# A minibinder against a histidine triad protein

A phenylalanine on a proline-rich loop marked the site on the target, a histidine triad (HIT) family protein from Actinomycetes. All structures and binding effects described here were computed, not measured at the bench.

Target: MGPDCYCDEVIPGKIEVEVLAQTENTLAFRPPLPGFGTDHVIVIPTRHVSSLLDLDDDLALELLATVKTVAAQAVDQHGGCQVLTTLGSEQHNRHLHWHVAVGGESPVS

Starting minibinder, 89 residues: SSEKKRRILKILDELIAGKGDPFREFREIVEEKVEKALKKGLNYSEVAREVIREVERYGRKNGKRWAMDLEYNWVLYQLLKALEELDRQ

Predicted complex (target, then binder):
């Protein structure tokens, strides 16, 4: 893995993923394994943005639209979902990514 | 079982080579789950599937959001495919 597996492996197609939505600058996909919870989708900008704090306004609107599309599908199909992204010491991968997840929450966090 | 553990961890270490400190905790958790799965008498493929489930469970129960990240998912997928191949040999 390079420092940015999204830019280096997912986007070039080295990791084959199930694509659920795509815009000019964003991608939503399921990871190769079932992932977290009952259903799990990852949403990313297709260029490197380190975290939510580094996101410019235009890309932010485009990215949120993609997140909403996926979240709406999860709500329709499963009744609800969580949408999350991590920052700072909670963020391991420094390519901004959002998780849209169904049923993945532990009773104790 | 000792030989199976060594082969599995060798493959894992090759998959995570050069990936740095974020993979340290992941590596420790995977090793723990591999050992437990092997004590159940599972074959390579079954160990991989058990480890996948147990890493997800660990992340969820302990609030480890990194367990949701693609890079760990991808390593586990590659591990599963490698271990399935060992069972076919």
């Amino acid at each position: 893995m390079g420092p940015d597996c999204y830019c280096d492996e997912v986007i070039p197609g080295k990791i084959e993923v199930e694509v659920l939505a795509q815009t000019e600058n964003t991608l939503a996909f399921r990871p190769p394994l079932p992932g977290f919870g009952t259903d799990h989708v990852i949403v990313i900008p297709t260029r490197h943005v380190s975290s939510l704090l580094d996101l410019d306004d235009d890309l932010a609107l485009e990215l949120l639209a993609t997140v909403k599309t996926v979240a709406a599908q999860a709500v329709d199909q499963h009744g609800g979902c969580q949408v999350l992204t991590t920052l700072g010491s909670e963020q391991h991968n420094r390519h901004l990514h959002w998780h849209v997840a169904v049923g993945g929450e532990s009773p104790v966090s | 079982s000792s030989e199976k553990k060594r082969r599995i961890l060798k493959i894992l270490d090759e998959l995570i080579a050069g990936k740095g400190d974020p993979f340290r905790e992941f590596r420790e958790i995977v090793e723990e789950k591999v050992e437990k799965a092997l004590k159940k008498g599972l074959n390579y493929s079954e160990v991989a599937r058990e480890v996948i489930r147990e890493v997800e469970r660990y992340g969820r129960k302990n609030g480890k959001r990194w367990a949701m990240d693609l890079e760990y998912n991808w390593v586990l997928y590659q591990l599963l495919k490698a271990l399935e191949e060992l069972d076919r040999q």

Each design carried replacements made in the template, the best binder so far.

## The loop and helix near the target's histidines

Design 1 changed glutamate 71 to asparagine in helix 4, where the glutamate had hydrogen-bonded to target Asn93. Honestly, the prediction looked like a step backward. The asparagine touched only target Cys5, probably being too short to reach the old partner.

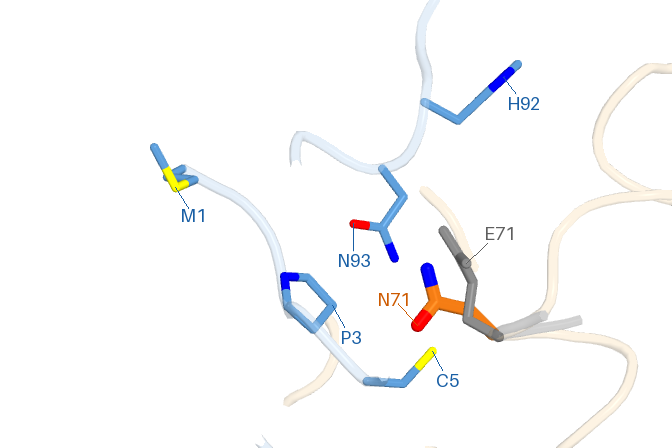
Glutamate 71 (gray) to asparagine (orange), with target Cys5 and Asn93 (blue). Dashes in these pictures mark polar contacts in a single prediction; only those that persist from model to model count as bonds in the text.

Design 2 changed tryptophan 66 to histidine and leucine 80 to valine. The loop tryptophan had rested on target His92, and the leucine had grazed Leu33. The predicted outcome for binding was a decline. Neither new residue kept a steady contact, perhaps because both were smaller.

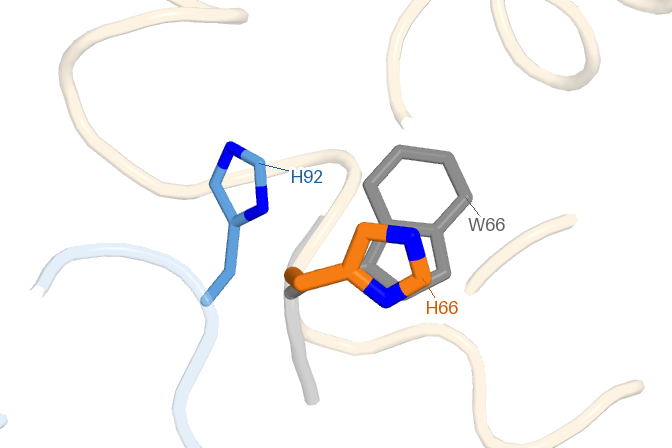
Tryptophan 66 to histidine, with target His92.

Design 3 changed lysine 61 to glutamine, off the interface, and methionine 68 to glutamate, at a loop position against target Phe36 and His99. This left the modelled hold looser. The glutamate kept both partners and added Pro107, but its charge may have suited this largely nonpolar patch poorly.

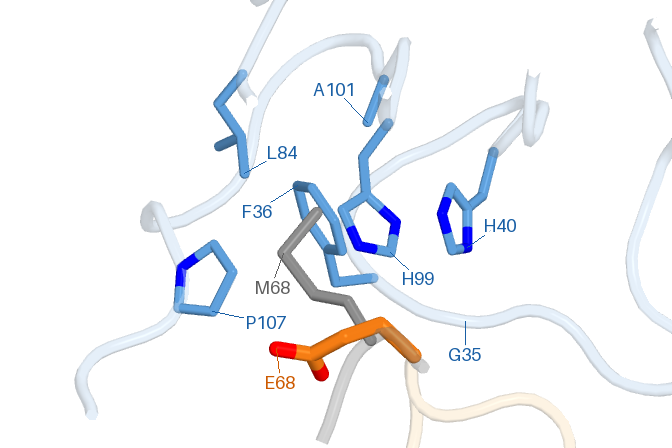
Methionine 68 to glutamate, with target Phe36, His99 and Pro107.

Design 4 changed methionine 68 to tyrosine and tryptophan 74 to methionine; the tryptophan had touched target Ile15 and Pro32. Predicted binding afterward: about unchanged. The tyrosine met target Phe36 and Pro107, while the flexible methionine added Cys5, Glu9 and Val10. Gains and losses may have cancelled.

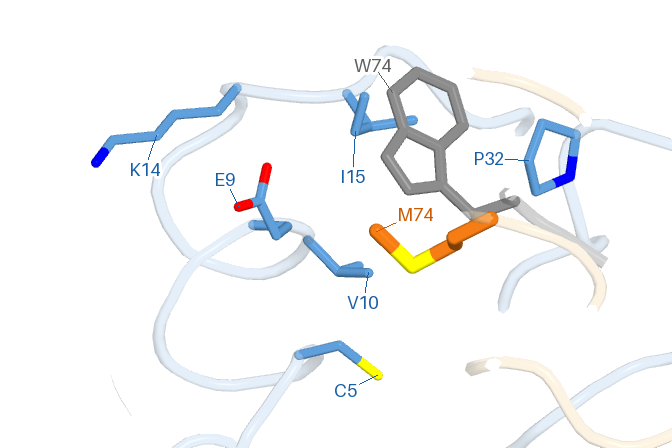
Tryptophan 74 to methionine, with target Cys5, Ile15 and Pro32.

## Along the target's proline-rich loop

Design 5 changed methionine 68 to glycine and asparagine 73 to glutamine. The asparagine had lain against target Pro31 and hydrogen-bonded to the Leu33 backbone. This variant was expected to bind far more weakly than the template. No reliable placement emerged, possibly because glycine removed packing or glutamine misplaced the bond.

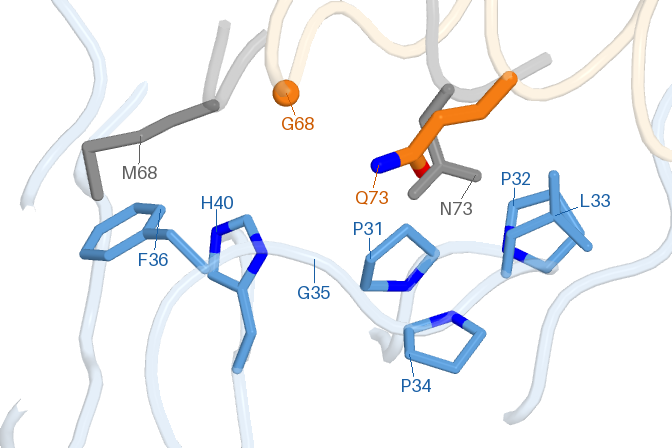
Asparagine 73 to glutamine and methionine 68 to glycine, with target Leu33 and Phe36.

Design 6 changed glutamate 56 to lysine and leucine 70 to glycine. The glutamate had skimmed target Phe36, and the leucine had nestled among Cys5, Tyr6, Phe29 and Pro31. Assessed by computation, the variant bound far less strongly. Its position was uncertain, plausibly because that hydrophobic pocket had been emptied.

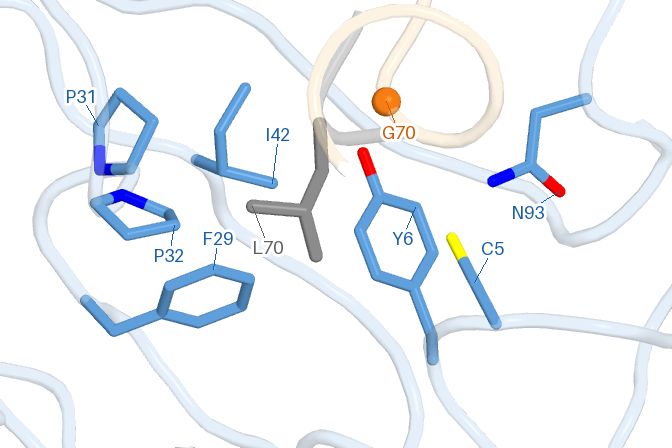
Leucine 70 to glycine, with target Cys5, Tyr6 and Phe29.

Design 7 changed glutamate 56 to tyrosine, lysine 61 to histidine and asparagine 73 to tryptophan, the last beside target Leu33. Frankly, the prediction looked like a long step backward. The binder found no dependable orientation; tryptophan may have been too bulky for the asparagine's place.

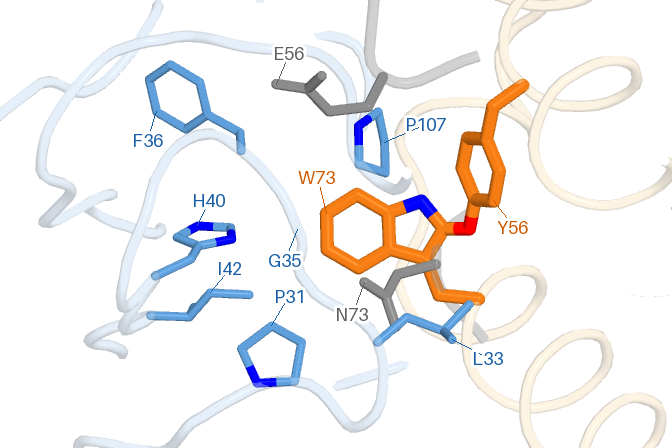
Asparagine 73 to tryptophan and glutamate 56 to tyrosine, with target Pro31, Leu33 and Phe36.

Design 8 changed only glutamate 56 to phenylalanine, in helix 3 at the edge of target Phe36. The predicted outcome was an improvement, and this became the template. The ring lay on target Leu33 and Gly35, probably covering nonpolar surface better than a carboxylate could. Binder Met68 gained target His40, while binder Trp66 left His92, apparently a dispensable contact.

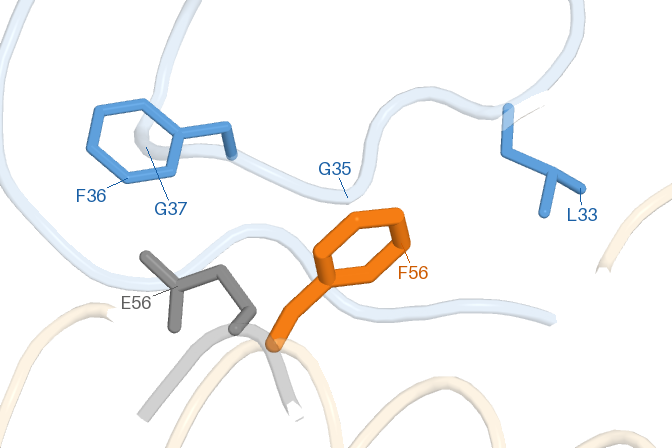
Glutamate 56 to phenylalanine, with target Leu33 and Gly35.

Design 9 changed methionine 68 to asparagine; the methionine had touched target Phe36, His40 and His99. That left the computed hold far looser. The asparagine kept only Phe36, and the binder shifted. A short, polar side chain seemed unable to fill this space.

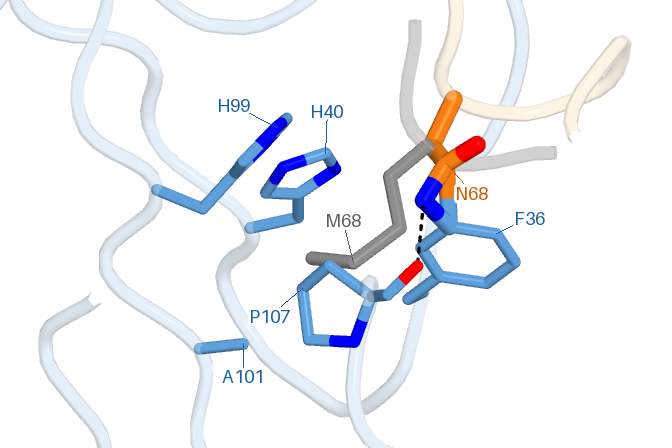
Methionine 68 to asparagine, with target Phe36, His40 and His99.

Design 10 changed phenylalanine 56 to isoleucine and leucine 80 to valine, both by target Leu33, and leucine 70 to methionine in the Tyr6 pocket. Predicted binding afterward: greatly reduced. The methionine added target Pro32 and Ile42, but the isoleucine merely brushed Pro34 and the valine held nothing. Losing the flat ring may have outweighed the extra pocket contacts.

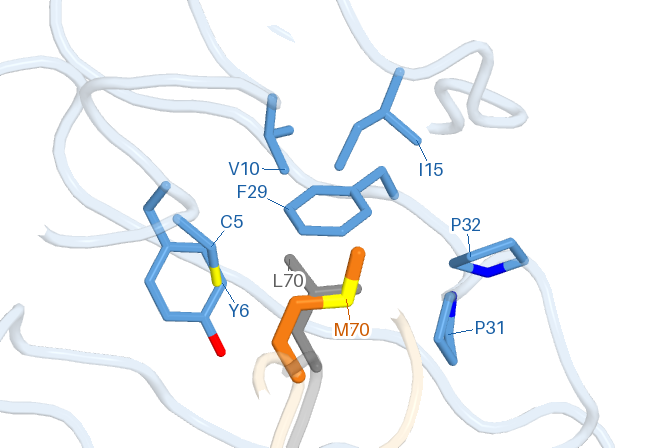
Leucine 70 to methionine, with target Tyr6, Phe29 and Pro32.

## The target's amino terminus and polar rim

Design 11 changed lysine 19 to tyrosine, at a loop position with no steady contact in this template. One would expect it to bind about as tightly as the template. The tyrosine reached target Gly2 and Pro3, perhaps too peripheral to matter, and was not kept.

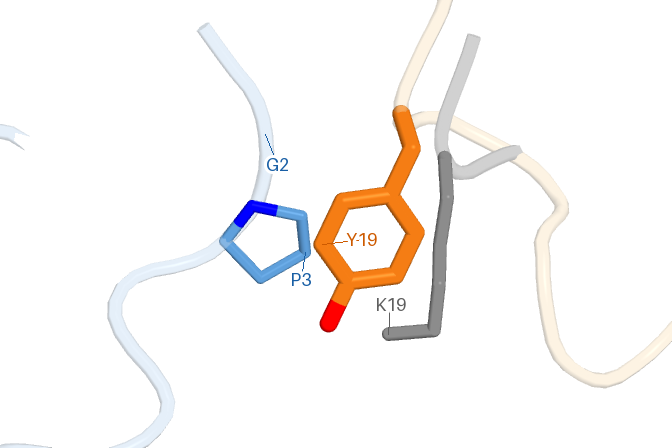
Lysine 19 to tyrosine, with target Gly2 and Pro3.

Design 12 changed phenylalanine 56 to tyrosine, arginine 57 to leucine and glutamate 71 to lysine. The arginine had formed a salt bridge with target Glu105, and the glutamate had engaged Cys5 and Asn93. As modelled, the variant bound far less strongly. The bridge vanished, the tyrosine only skimmed the target loop, and the lysine grazed His92. Any of these losses could have contributed.

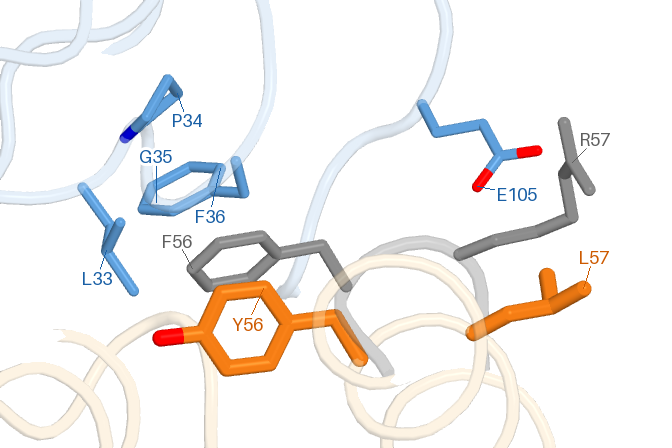
Phenylalanine 56 to tyrosine and arginine 57 to leucine, with target Leu33, Gly35 and Glu105.

Design 13 changed phenylalanine 56 to lysine, aspartate 69 to alanine and glutamate 71 to histidine. The aspartate had lightly touched target His92, His97 and His99. In truth, the prediction looked like a large setback. The binder shifted, with the lysine bonding to the target's Pro34 backbone, the histidine touching only Cys5 and the alanine out of contact. One new bond probably could not repay the lost packing and polar contacts.

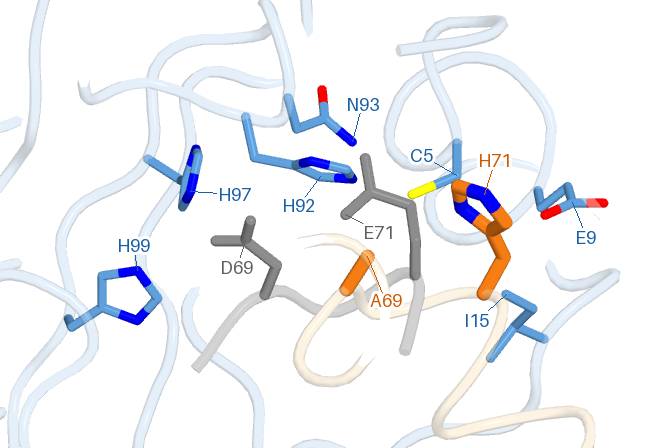
Glutamate 71 to histidine and aspartate 69 to alanine, with target Cys5, His92 and Asn93.

Design 14 changed lysine 19 to tyrosine, tryptophan 74 to leucine and glutamine 78 to lysine. Only the tryptophan had held a steady contact, with target Ile15. The computed outcome was an improvement, and all three entered the template. The tyrosine met target Pro3, the leucine fitted against Cys5 and Pro32, and the lysine formed a salt bridge with Glu9. Since the tyrosine alone had been neutral, the two helix 4 replacements were the likelier contributors.

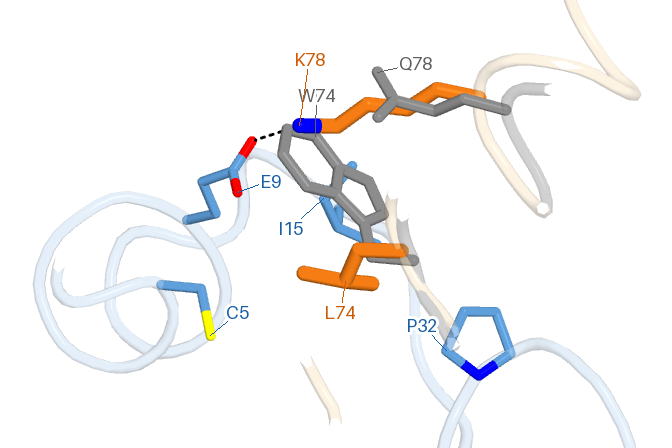
Tryptophan 74 to leucine and glutamine 78 to lysine, with target Cys5, Glu9 and Pro32.

Design 15 changed glycine 18 to lysine and lysine 61 to leucine, neither previously in steady contact. This left the predicted hold about as it was, presumably because both new side chains also stayed clear of the target.

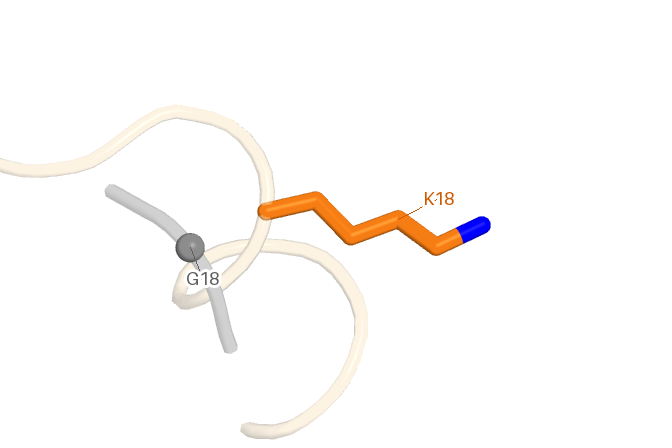
Glycine 18 to lysine, with no target residue close enough to draw.

Design 16 changed arginine 65 to lysine and glutamate 71 to asparagine. The loop arginine had touched target His92 and bonded to the Glu90 backbone, and the glutamate had bonded to Asn93. Computed binding afterward: reduced. The lysine kept His92 and formed a salt bridge with Glu90, but the asparagine again missed Asn93, the likelier cause given design 1.

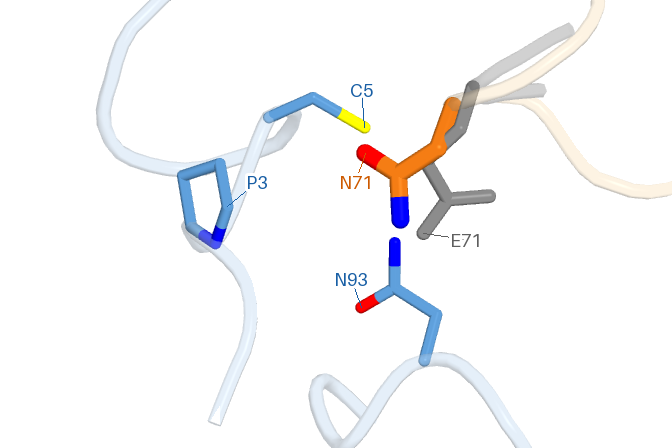
Glutamate 71 to asparagine, with target Pro3, Cys5 and Asn93.

Design 17 changed glycine 18 to lysine, leucine 70 to valine and tyrosine 77 to histidine. The leucine had occupied its pocket, and the tyrosine had covered target Pro32 and Leu33. The variant was expected to bind more weakly than the template. The lysine reached target Pro3 and Glu9, and the histidine kept both partners. The valine lost Cys5 and Pro31, suggesting an underfilled pocket.

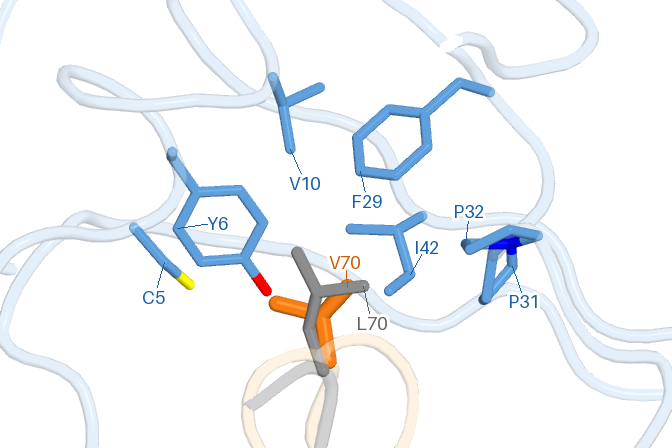
Leucine 70 to valine, with target Cys5, Tyr6, Phe29 and Pro31.

## Behind the contact surface

Design 18 changed glutamate 28 to arginine in helix 2 and valine 47 to threonine in helix 3, both without steady target contacts. By computed assessment, the variant bound more strongly, and it became the template. Neither new residue engaged the target, so the contacts did not explain the gain.

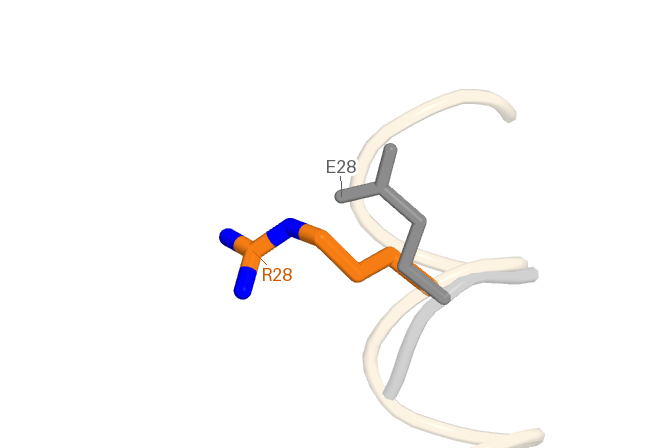
Glutamate 28 to arginine, with no target residue close enough to draw.

Design 19 changed asparagine 43 to serine, glutamate 50 to tyrosine and leucine 86 to isoleucine, all off the interface. Honestly, the prediction looked like a wash. None gained a target contact, and the template stayed.

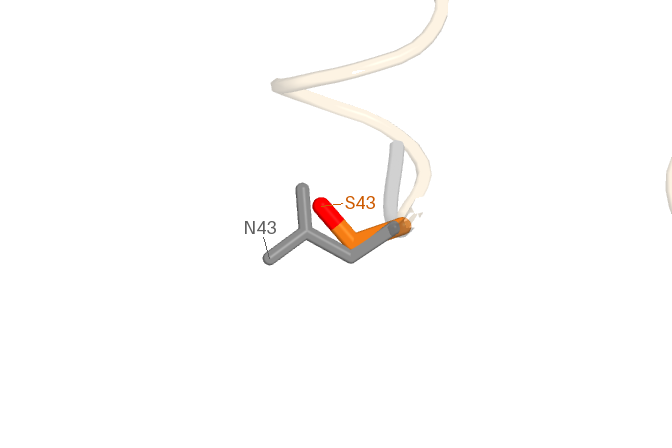
Asparagine 43 to serine, with no target residue close enough to draw.

## The whole interface

Design 18 was the best overall, predicted to bind far better than the start. It carried lysine 19 to tyrosine, glutamate 28 to arginine, valine 47 to threonine, glutamate 56 to phenylalanine, tryptophan 74 to leucine and glutamine 78 to lysine.

Final sequence: SSEKKRRILKILDELIAGYGDPFREFRRIVEEKVEKALKKGLNYSETAREVIREVFRYGRKNGKRWAMDLEYNLVLYKLLKALEELDRQ

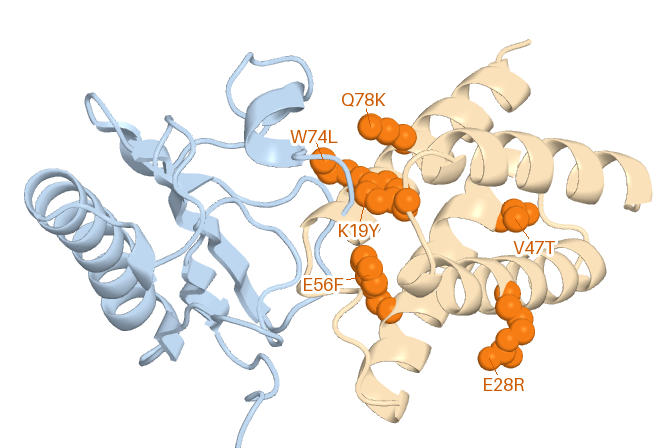
The final complex, with the target pale blue, the binder pale orange and side chains that differ from the start as orange spheres.

The predictions favored a hydrophobic center on the binder: Phe56 over target Leu33 and Gly35, Met68 against target Phe36, Leu84 and His99, and Leu70 in the pocket around target Tyr6 and Phe29. Around it, they favored hydrogen bonds from binder Glu71 to target Asn93 and from binder Asn73 to the target's Leu33 backbone. Binder Leu74 on target Cys5 and Pro32 was favored together with binder Lys78 opposite Glu9. The evidence for positions 70, 73, 74 and 78 came only from combined replacements.

The predictions disfavored designs with a small or charged residue at 68, a smaller one at 70, a shorter or basic one at 71, or a larger one at 73.